# Reading a nanobody interface one substitution at a time

The target is a 4'-phosphopantetheinyl transferase superfamily protein from Flavobacteriaceae.

Target sequence, numbered from its first residue: MIGNDIVDLNYAAKHSPYSNSKRYQRFLDKVFTKKEQLLIFNAEDKHQMVWLLWSMKEAAYKVNVQQFGKQFYNPKRIDCKLLNDKKGQVIIDENLYFTESIITDDFSHSIATLEGETDFKSEWFKVEKLDYKTQSKMLKYSFLKLISETKGFNIQTLSIKKTEVGIPKLFNESKKLCIDFSLSHCGEFSGFVF

Starting nanobody, numbered sequentially in the same way: QVQLVESGGGSVQAGGSLRLSCAASGRTSSIWAMAWFRQAPGKERENVAVIFGGGDITYYAESVKGRFTISRDNAKNTVYLQMNSLKPEDTAVYYCAAKTTISGDIGDYRSYDYWGQGTQVTVSS

The predicted pose of the binder on its target:
Amino acid sequence: MIGNDIVDLNYAAKHSPYSNSKRYQRFLDKVFTKKEQLLIFNAEDKHQMVWLLWSMKEAAYKVNVQQFGKQFYNPKRIDCKLLNDKKGQVIIDENLYFTESIITDDFSHSIATLEGETDFKSEWFKVEKLDYKTQSKMLKYSFLKLISETKGFNIQTLSIKKTEVGIPKLFNESKKLCIDFSLSHCGEFSGFVF
Amino acid sequence: QVQLVESGGGSVQAGGSLRLSCAASGRTSSIWAMAWFRQAPGKERENVAVIFGGGDITYYAESVKGRFTISRDNAKNTVYLQMNSLKPEDTAVYYCAAKTTISGDIGDYRSYDYWGQGTQVTVSS
Repeated sequence: MIGNDIVDLNYAAKHSPYSNSKRYQRFLDKVFTKKEQLLIFNAEDKHQMVWLLWSMKEAAYKVNVQQFGKQFYNPKRIDCKLLNDKKGQVIIDENLYFTESIITDDFSHSIATLEGETDFKSEWFKVEKLDYKTQSKMLKYSFLKLISETKGFNIQTLSIKKTEVGIPKLFNESKKLCIDFSLSHCGEFSGFVF
Repeated sequence: QVQLVESGGGSVQAGGSLRLSCAASGRTSSIWAMAWFRQAPGKERENVAVIFGGGDITYYAESVKGRFTISRDNAKNTVYLQMNSLKPEDTAVYYCAAKTTISGDIGDYRSYDYWGQGTQVTVSS
């Protein structure tokens, strides 16, 4: 089981309530625990820290939904701990998840797994001024192309279908494949892992 | 191990049209995306258009949107740039490029691993 989340930091900056301190604090209070808010307050780049923690929560949440088949909407139930600038842990109730993250001035991309030191392949890309539907299409195509090359499939027979709870599954013709993966896009950035 | 050969450049009056071609050979199955870039004197190389997904997914720089069309003939491994309503500011050397890695900025010329020789397009007023 594997999850990811990619955040376009410039997009996030434009759509965040930084100019209204009351709205910004309400956002922090709704999403982040007190310990997480201290991490944000003490960070050199507070904007990067907010979205690093967010991407960790979202990546781990995807793994949790894959495990239990149930969605929930309570980000404070998802508790992040940073081990270093690349690795973290996330706790959801009594379940532990491990994260690996890339954060730059432009994006944050977090990968979550059930076990630390898990082998995975991840890719990210950026395309300016792309509508949501075309970006999703590019992301799916890029994932299917790499899977087909890596695993020896015909890309024309591969498809992605979501379960009722939104878990993507990979099919070759009508047969479901046992390949864990996750897709995410935000603003101009797209990322996937498997 | 990918080779790109451009053709179709030349001189035209403002309002005219040109069609550029880029034939790809070698390990073309490794190509994730193909693109046109252009470079005017004294300027950095800039993205014009990108095509991938067997030709059904396209992207255009804002300055050429609605005037230029990128297309692909998969049987010939050839990408085209149809340039209509040409303006003097379109004057540049036009380059075909291929990207065989997925990661990176698709609009950044430094993300592309294979390049054609370039073809001059000159638009007179």

Every structure and every effect on binding described here was computed by a prediction model; none was measured in a laboratory.

1. Relative to the starting design, Y59N was predicted to make the interaction with the target stronger. Position 59 lies in CDR2, the binder's second variable loop. There Tyr59 had rested against Val127 and Leu130 of the target, and Asn59 touched the same two residues. The one other change was in CDR1, where the binder's Trp32 now also reached the target's Met138. These contacts don't fully explain the gain. One inference is that a smaller, polar side chain suits this spot, where the target's hydrophobic residues sit beside the charged Glu128 and Lys129. This mutant became the current lead, so Asn59 was carried forward.

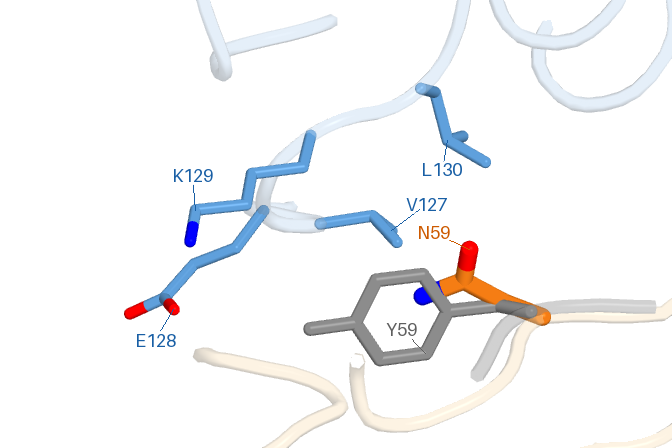
Close-up of Y59N, with the old side chain in gray, the new one in orange and the target's Val127, Glu128, Lys129 and Leu130 in blue. Dashes in these pictures mark polar contacts in a single prediction; the text counts only contacts that most of the models share.

2. Introducing G53N + D56V into the binder was predicted to lower its affinity for the target by a large margin. Both positions are in CDR2. In the lead, the backbone of Gly53 hydrogen-bonded to the target's Tyr141, while Asp56 formed a salt bridge with the target's Lys137. Asn53 still touched Tyr141 but without that hydrogen bond, and Val56 had no lasting contact. The likely reason is the loss of polar and charged interactions, since valine can't pair with a lysine. The two substitutions came together, so neither can be singled out. The lead was unchanged.

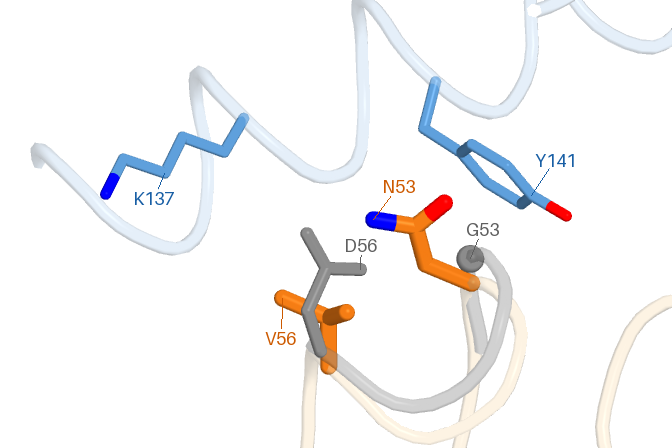
Close-up of G53N and D56V, with the target's Lys137 and Tyr141.

3. In simulations of the complex with the target, the F52S + I57L mutant was predicted to bind far less favorably than the current lead. Both residues belong to CDR2. Phe52 had lain against the target's Met138 and Tyr141, and Ser52 kept only Tyr141. Leu57 held on to all of Ile57's partners: Lys137, Met138 and Tyr141. Nearby, the binder's Gly54 gained a backbone hydrogen bond to Tyr141, but Ser103 in CDR3 lost its contact with the target's Trp124 and its hydrogen bond to that residue's backbone. A plausible cause is that serine is too small and polar to replace phenylalanine against Met138, though the pairing leaves some doubt. The lead stayed as it was.

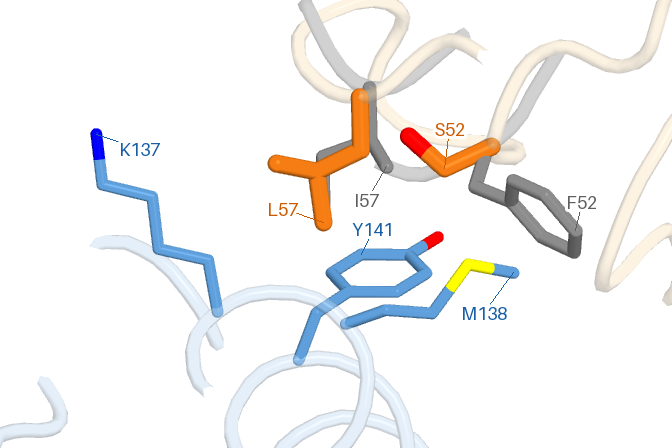
Close-up of F52S and I57L, with the target's Lys137, Met138 and Tyr141.

4. Incorporating S29R + F52G was predicted to reduce affinity. Position 29 is in CDR1 and position 52 in CDR2. Ser29 had made only marginal contact with the target's Lys145 and Glu149, whereas Arg29 formed a hydrogen bond to Lys145 through its backbone. Gly52 lost both Met138 and Tyr141. Elsewhere, the binder's Ile57 picked up Thr134, and Ser103 moved off Trp124. The probable reason is that glycine has no side chain with which to cover the hydrophobic surface, but the contribution of Arg29 can't be separated out. This mutant was not carried forward.

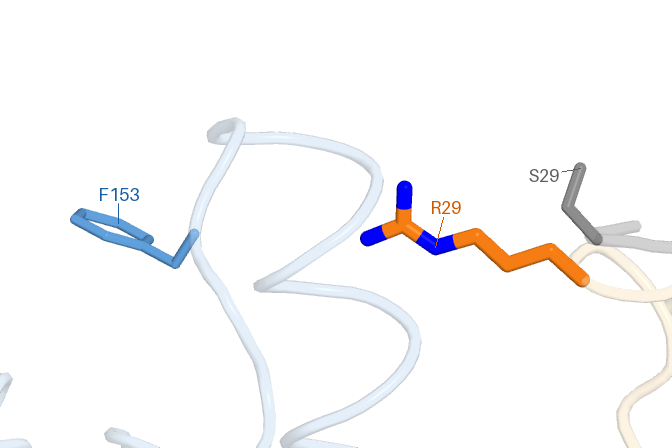
Close-up of S29R, with the target's Phe153.

5. If the binder took on I57Q + D105Q, its engagement with the target would likely be badly impaired, according to the model. Ile57 in CDR2 had touched Lys137, Met138 and Tyr141, and Gln57 kept only Met138. Asp105 in CDR3 had formed a salt bridge with the target's Lys126 while sitting uncomfortably near the like-charged Glu128. Gln105 still touched Lys126, but without the charge pairing. The binder's Ser103 also let go of Trp124. Polar glutamine is probably a poor match for the hydrophobic part of this surface, although the lost salt bridge may matter as well. The lead was kept.

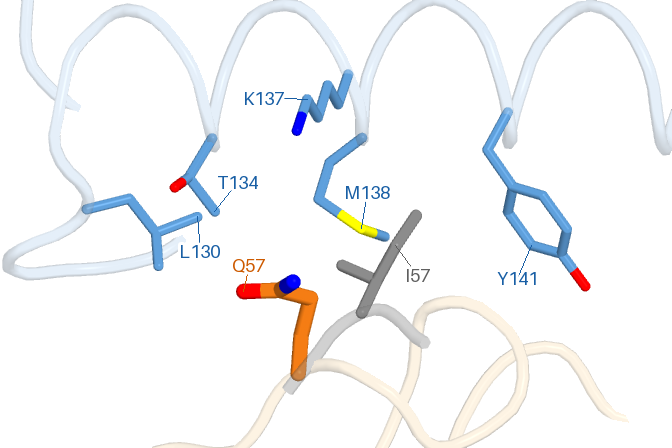
Close-up of I57Q, with the target's Leu130, Thr134, Lys137, Met138 and Tyr141.

6. Relative to the current lead, I102H + I106M was predicted to make the interaction with the target weaker. Both positions are in CDR3. His102 still met the target's Glu123 and Leu146 but lost Phe192. Met106 kept Phe125, Val127 and the backbone hydrogen bonds with Lys126, but lost Met138. The binder's Trp32 lost Met138 too. Histidine is more polar than isoleucine, which may explain the poorer fit beside Phe192, but the two effects can't be told apart. The lead did not change.

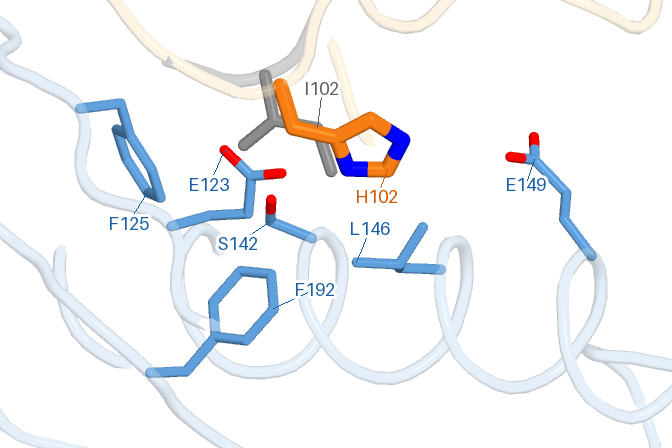
Close-up of I102H, with the target's Glu123, Phe125, Ser142, Leu146, Glu149 and Phe192.

7. Introducing I57W into the binder was predicted to leave its affinity for the target about the same. Trp57 touched the same residues as Ile57 in CDR2: Lys137, Met138 and Tyr141. The only loss was next door, where the binder's Asn59 came away from Leu130. The inference is that tryptophan, though much larger, is still hydrophobic enough for this surface. With no predicted gain, Ile57 stayed in the lead.

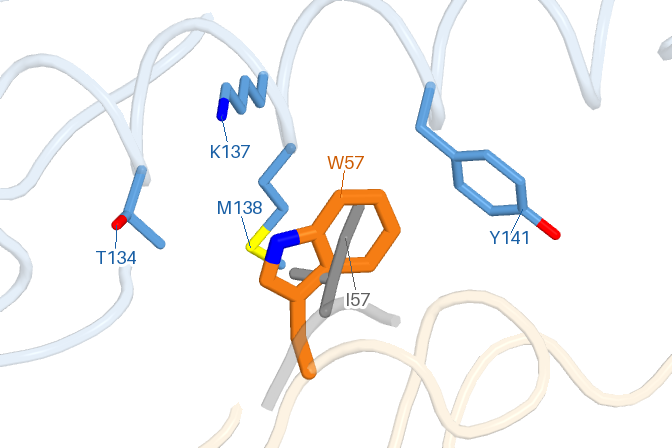
Close-up of I57W, with the target's Thr134, Lys137, Met138 and Tyr141.

8. In simulations of the complex with the target, the S103L + G104R mutant was predicted to bind far less favorably than the current lead. These neighbors sit in CDR3. Ser103 had hydrogen-bonded to the target's Glu123 and to the backbone of Trp124, while Leu103 only grazed Phe125. Arg104 gained a salt bridge with Glu123 and a side-chain hydrogen bond to the backbone of Trp124. It kept Gly104's backbone pairing with Lys126 but not the one with Trp124. In CDR1, Trp32 lost Phe125, Met138 and its hydrogen bond to Ser142. Leucine's side chain can't form hydrogen bonds, which may be part of the cost. Arginine's new contacts evidently didn't make up for it in the model. The lead remained in place.

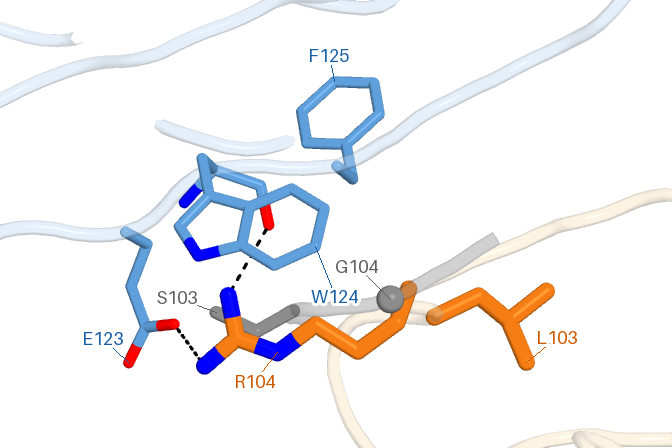
Close-up of S103L and G104R, with the target's Glu123, Trp124 and Phe125.

9. Incorporating D56E was predicted not to alter affinity noticeably. In CDR2, Asp56 had formed a salt bridge with the target's Lys137, and the longer Glu56 made no lasting contact, even though it carries the same charge. The contacts alone would have suggested a loss. The inference is that this salt bridge adds little by itself, so its absence is unlikely to be the whole story behind the earlier G53N + D56V result. Asp56 was retained.

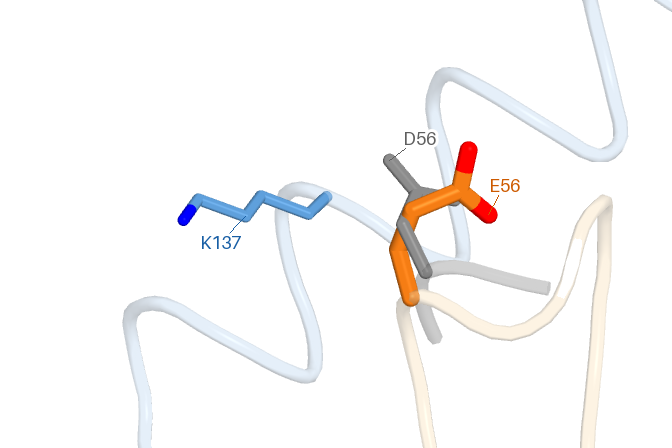
Close-up of D56E, with the target's Lys137.

10. If the binder took on W32Y, its engagement with the target would likely be preserved, by the model's estimate. In CDR1, Trp32 had touched Phe125, Met138, Ser142 and Lys145, with a hydrogen bond to Ser142. Tyr32 kept Ser142 and that hydrogen bond, and added Tyr141, but lost the other three. The binder's Ser103 also lost its contact and hydrogen bond at Trp124. Since tyrosine is aromatic and can hydrogen-bond too, it may simply be an adequate stand-in. The lead still carried Trp32.

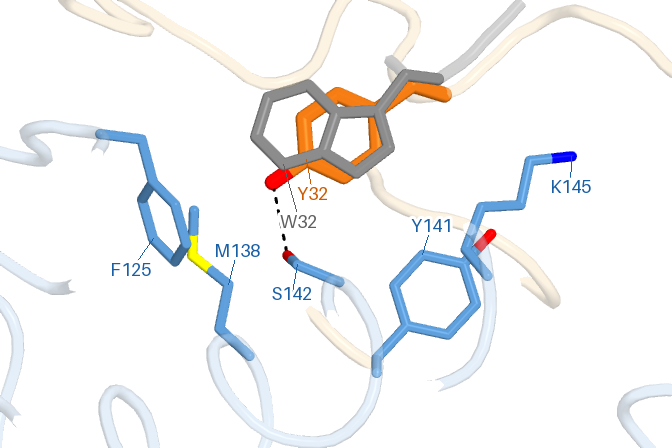
Close-up of W32Y, with the target's Phe125, Met138, Tyr141, Ser142 and Lys145.

11. Relative to the current lead, W32S + F52L was predicted to make the interaction with the target stronger. Ser32, in CDR1, touched only Lys145, giving up the rest of Trp32's contacts. Leu52, in CDR2, kept both of Phe52's partners, Met138 and Tyr141. In CDR3, Ile102 lost Glu123, Leu146 and Phe192. On balance contacts were lost, so they don't explain the improvement. It can only be said that leucine keeps position 52 hydrophobic, and that the pair can't be divided. Both substitutions were carried forward, alongside Asn59.

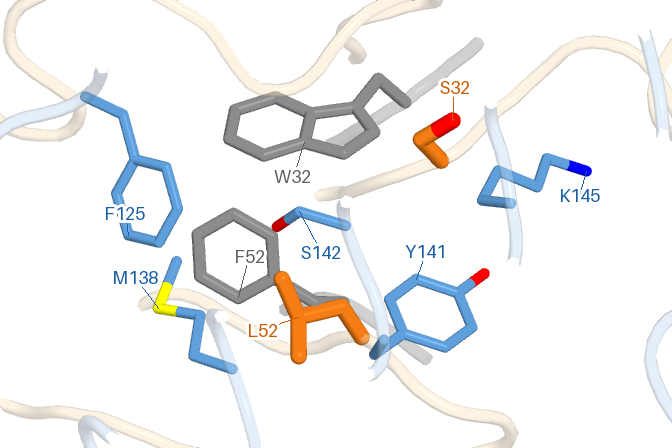
Close-up of W32S and F52L, with the target's Phe125, Met138, Tyr141, Ser142 and Lys145.

12. Introducing I31L into the binder was predicted to keep its affinity for the target about where it was. Ile31 in CDR1 was at the edge of the interface, just brushing Lys145, and Leu31 brushed Lys145 and Tyr141. The binder's Asp105 regained contact with Lys126. Leucine and isoleucine are alike in size and hydrophobicity, which fits the small effect. Ile31 stayed.

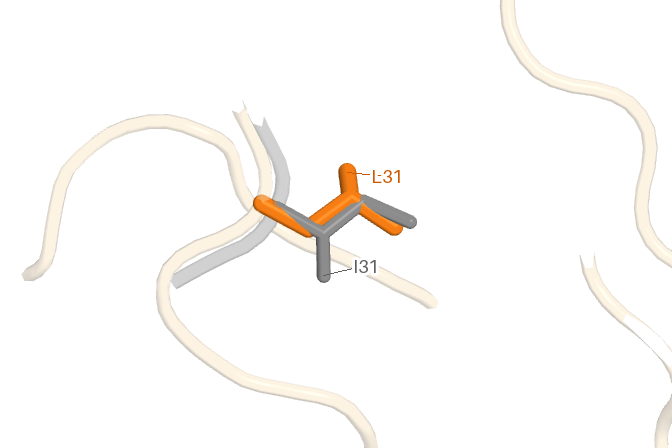
Close-up of I31L, with no target residue near enough to be drawn.

13. In simulations of the complex with the target, the L52V mutant was predicted to bind more favorably than the current lead. Val52 kept the contacts with Met138 and Tyr141 that Leu52 had made in CDR2. Around it, the binder's Ile102 gained Met138, while Ile57 lost Tyr141. Because this was a single substitution, the predicted gain belongs to it. A smaller hydrophobic side chain may fit better here. Val52 joined Asn59 and Ser32 in the new lead.

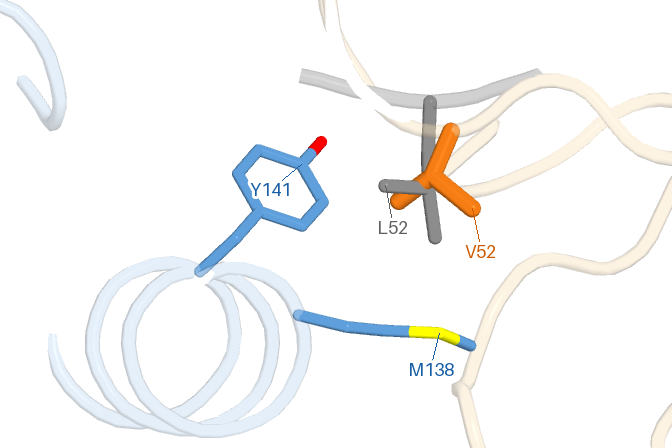
Close-up of L52V, with the target's Met138 and Tyr141.

14. Incorporating S32D + I106L was predicted to reduce affinity greatly. In CDR1, Asp32 gained a hydrogen bond to Tyr141 and a salt bridge with Lys145. In CDR3, Leu106 kept Val127 but lost Phe125, Met138 and the backbone hydrogen bonds with Lys126. The whole binder shifted on the target, so Ser29 lost its backbone hydrogen bond to Lys145, and Asn59 lost Val127 and a hydrogen bond to the backbone of Glu128. Asp105 also came against Glu128, which carries the same charge. The new salt bridge apparently couldn't offset these losses, though neither substitution can be blamed alone. The lead was unchanged.

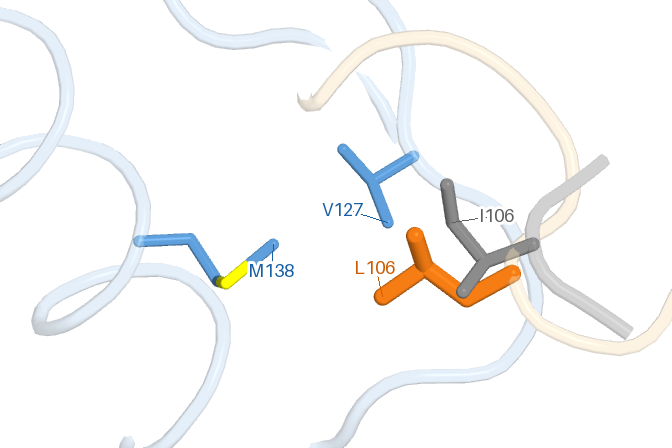
Close-up of I106L, with the old binder laid onto the new pose and the target's Val127 and Met138.

15. If the binder took on I57T + I106S, its engagement with the target would likely be severely impaired, the model indicated. In the lead, Ile57 in CDR2 touched Lys137 and Met138. Ile106 in CDR3 touched Phe125, Val127 and Met138, and paired with Lys126 through its backbone. For this mutant the model couldn't settle on a reliable placement, so its new contacts can't be read. Both substitutions exchange a hydrophobic side chain for a smaller polar one, a likely cause that can't be assigned to either position. The lead held.

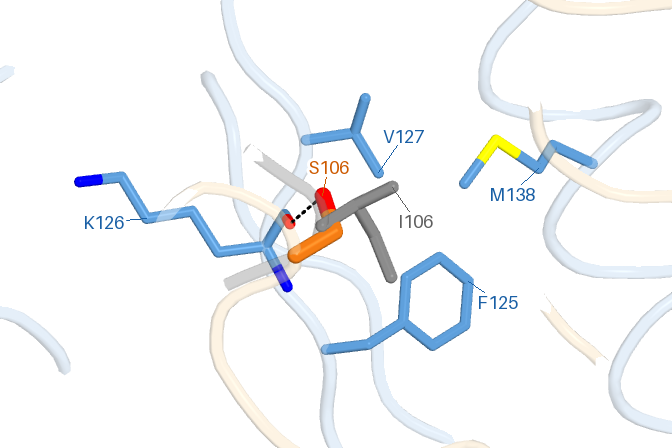
Close-up of I106S, with the target's Phe125, Lys126, Val127 and Met138.

16. Relative to the current lead, S32V was predicted to make the interaction with the target much weaker. Val32 in CDR1 stayed as peripheral as Ser32, just grazing Tyr141 and Lys145, yet the binder shifted. Asn59 lost Val127, Leu130 and its hydrogen bond to the backbone of Glu128. In CDR3, Gly104 formed backbone hydrogen bonds with Glu128, and Ile106 gained Leu130. The contacts at position 32 don't explain the shift. Hydrophobicity alone is a poor explanation, since Trp32 had been accepted in earlier leads. Ser32 was kept.

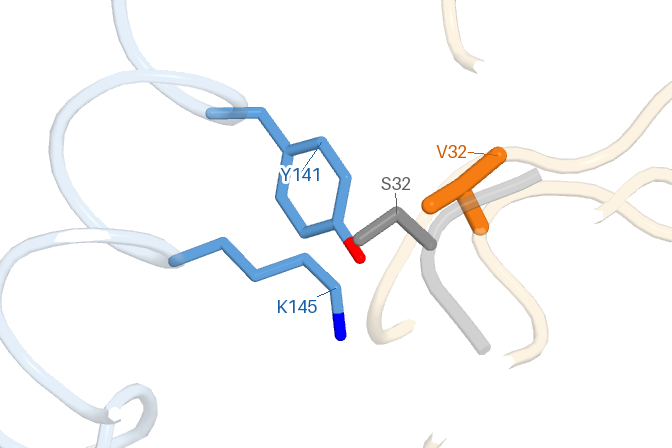
Close-up of S32V, with the target's Tyr141 and Lys145.

17. Introducing I57P into the binder was predicted to lower its affinity for the target by a wide margin. Ile57 had touched Lys137 and Met138 from CDR2, but with Pro57 the model gave no placement it could trust. Proline is hydrophobic, so polarity isn't the problem. Its rigid ring restricts the backbone, which may not suit this loop. Ile57 remained.

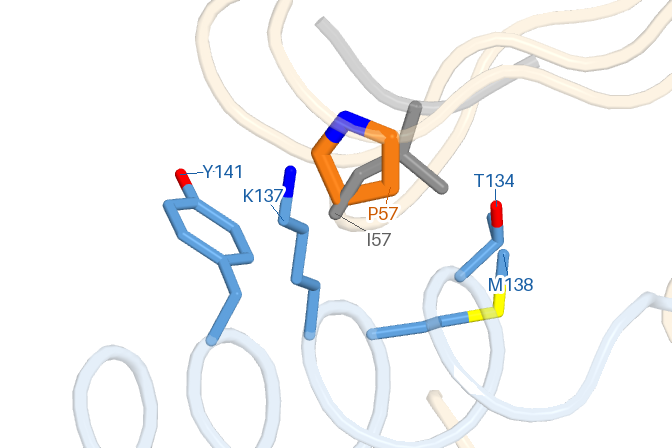
Close-up of I57P, with the target's Thr134, Lys137, Met138 and Tyr141.

18. In simulations of the complex with the target, the I31Y mutant was predicted to bind less favorably than the current lead. Like Ile31, Tyr31 in CDR1 only skimmed Tyr141 and Lys145, so the contacts don't explain the drop. Tyrosine's greater bulk and polarity are possible causes. Ile31 stayed, and the L52V mutant remained the lead.

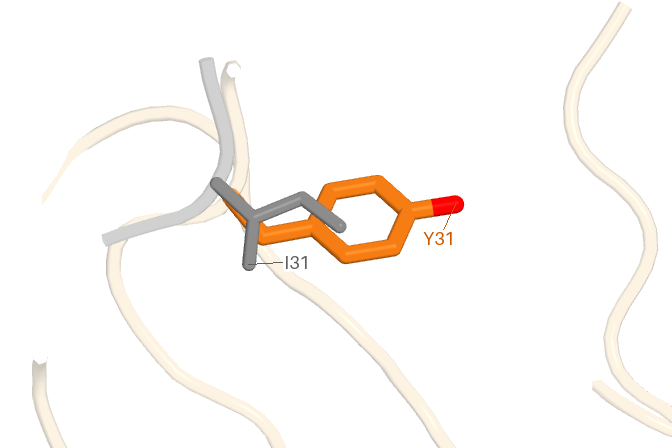
Close-up of I31Y, with no target residue near enough to be drawn.

The best design overall is therefore the starting nanobody with W32S, F52V and Y59N, predicted to bind far more strongly than the original.

Final nanobody: QVQLVESGGGSVQAGGSLRLSCAASGRTSSISAMAWFRQAPGKERENVAVIVGGGDITNYAESVKGRFTISRDNAKNTVYLQMNSLKPEDTAVYYCAAKTTISGDIGDYRSYDYWGQGTQVTVSS

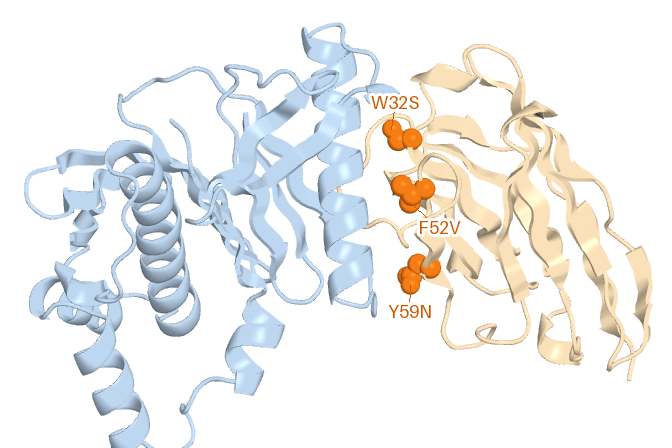
The whole final complex, with the target in pale blue, the binder in pale orange and the side chains that differ from the start shown as orange spheres.

What does this target want from a binder? The predictions favor a compact hydrophobic side chain at position 52, against the target's Met138 and Tyr141. Valine did better than leucine there, while serine and glycine appeared only in weakened pairs. Position 57 also favors a hydrophobic residue: isoleucine and tryptophan scored alike, proline did badly, and glutamine and threonine fell only in combination with other changes.

In CDR3, the predictions favor keeping Ile102 and Ile106 as hydrophobic contacts, with Ser103 and Gly104 beside the target strand from Glu123 to Lys126. Every change at these four positions came in a weakened pair, so their separate importance is uncertain. Backbone hydrogen bonds with Trp124 and Lys126 recur in the leads and seem worth protecting.

At position 59, asparagine is favored over tyrosine, and in the final model it hydrogen-bonds to the backbone of Glu128. Position 32 is best left as serine in this context, since valine displaced the binder. Position 31 accepts leucine but not tyrosine. Finally, a new salt bridge is not enough by itself: arginine at 104 and aspartate at 32 each gained one in mutants predicted to be much weaker, while D56E lost one at little predicted cost.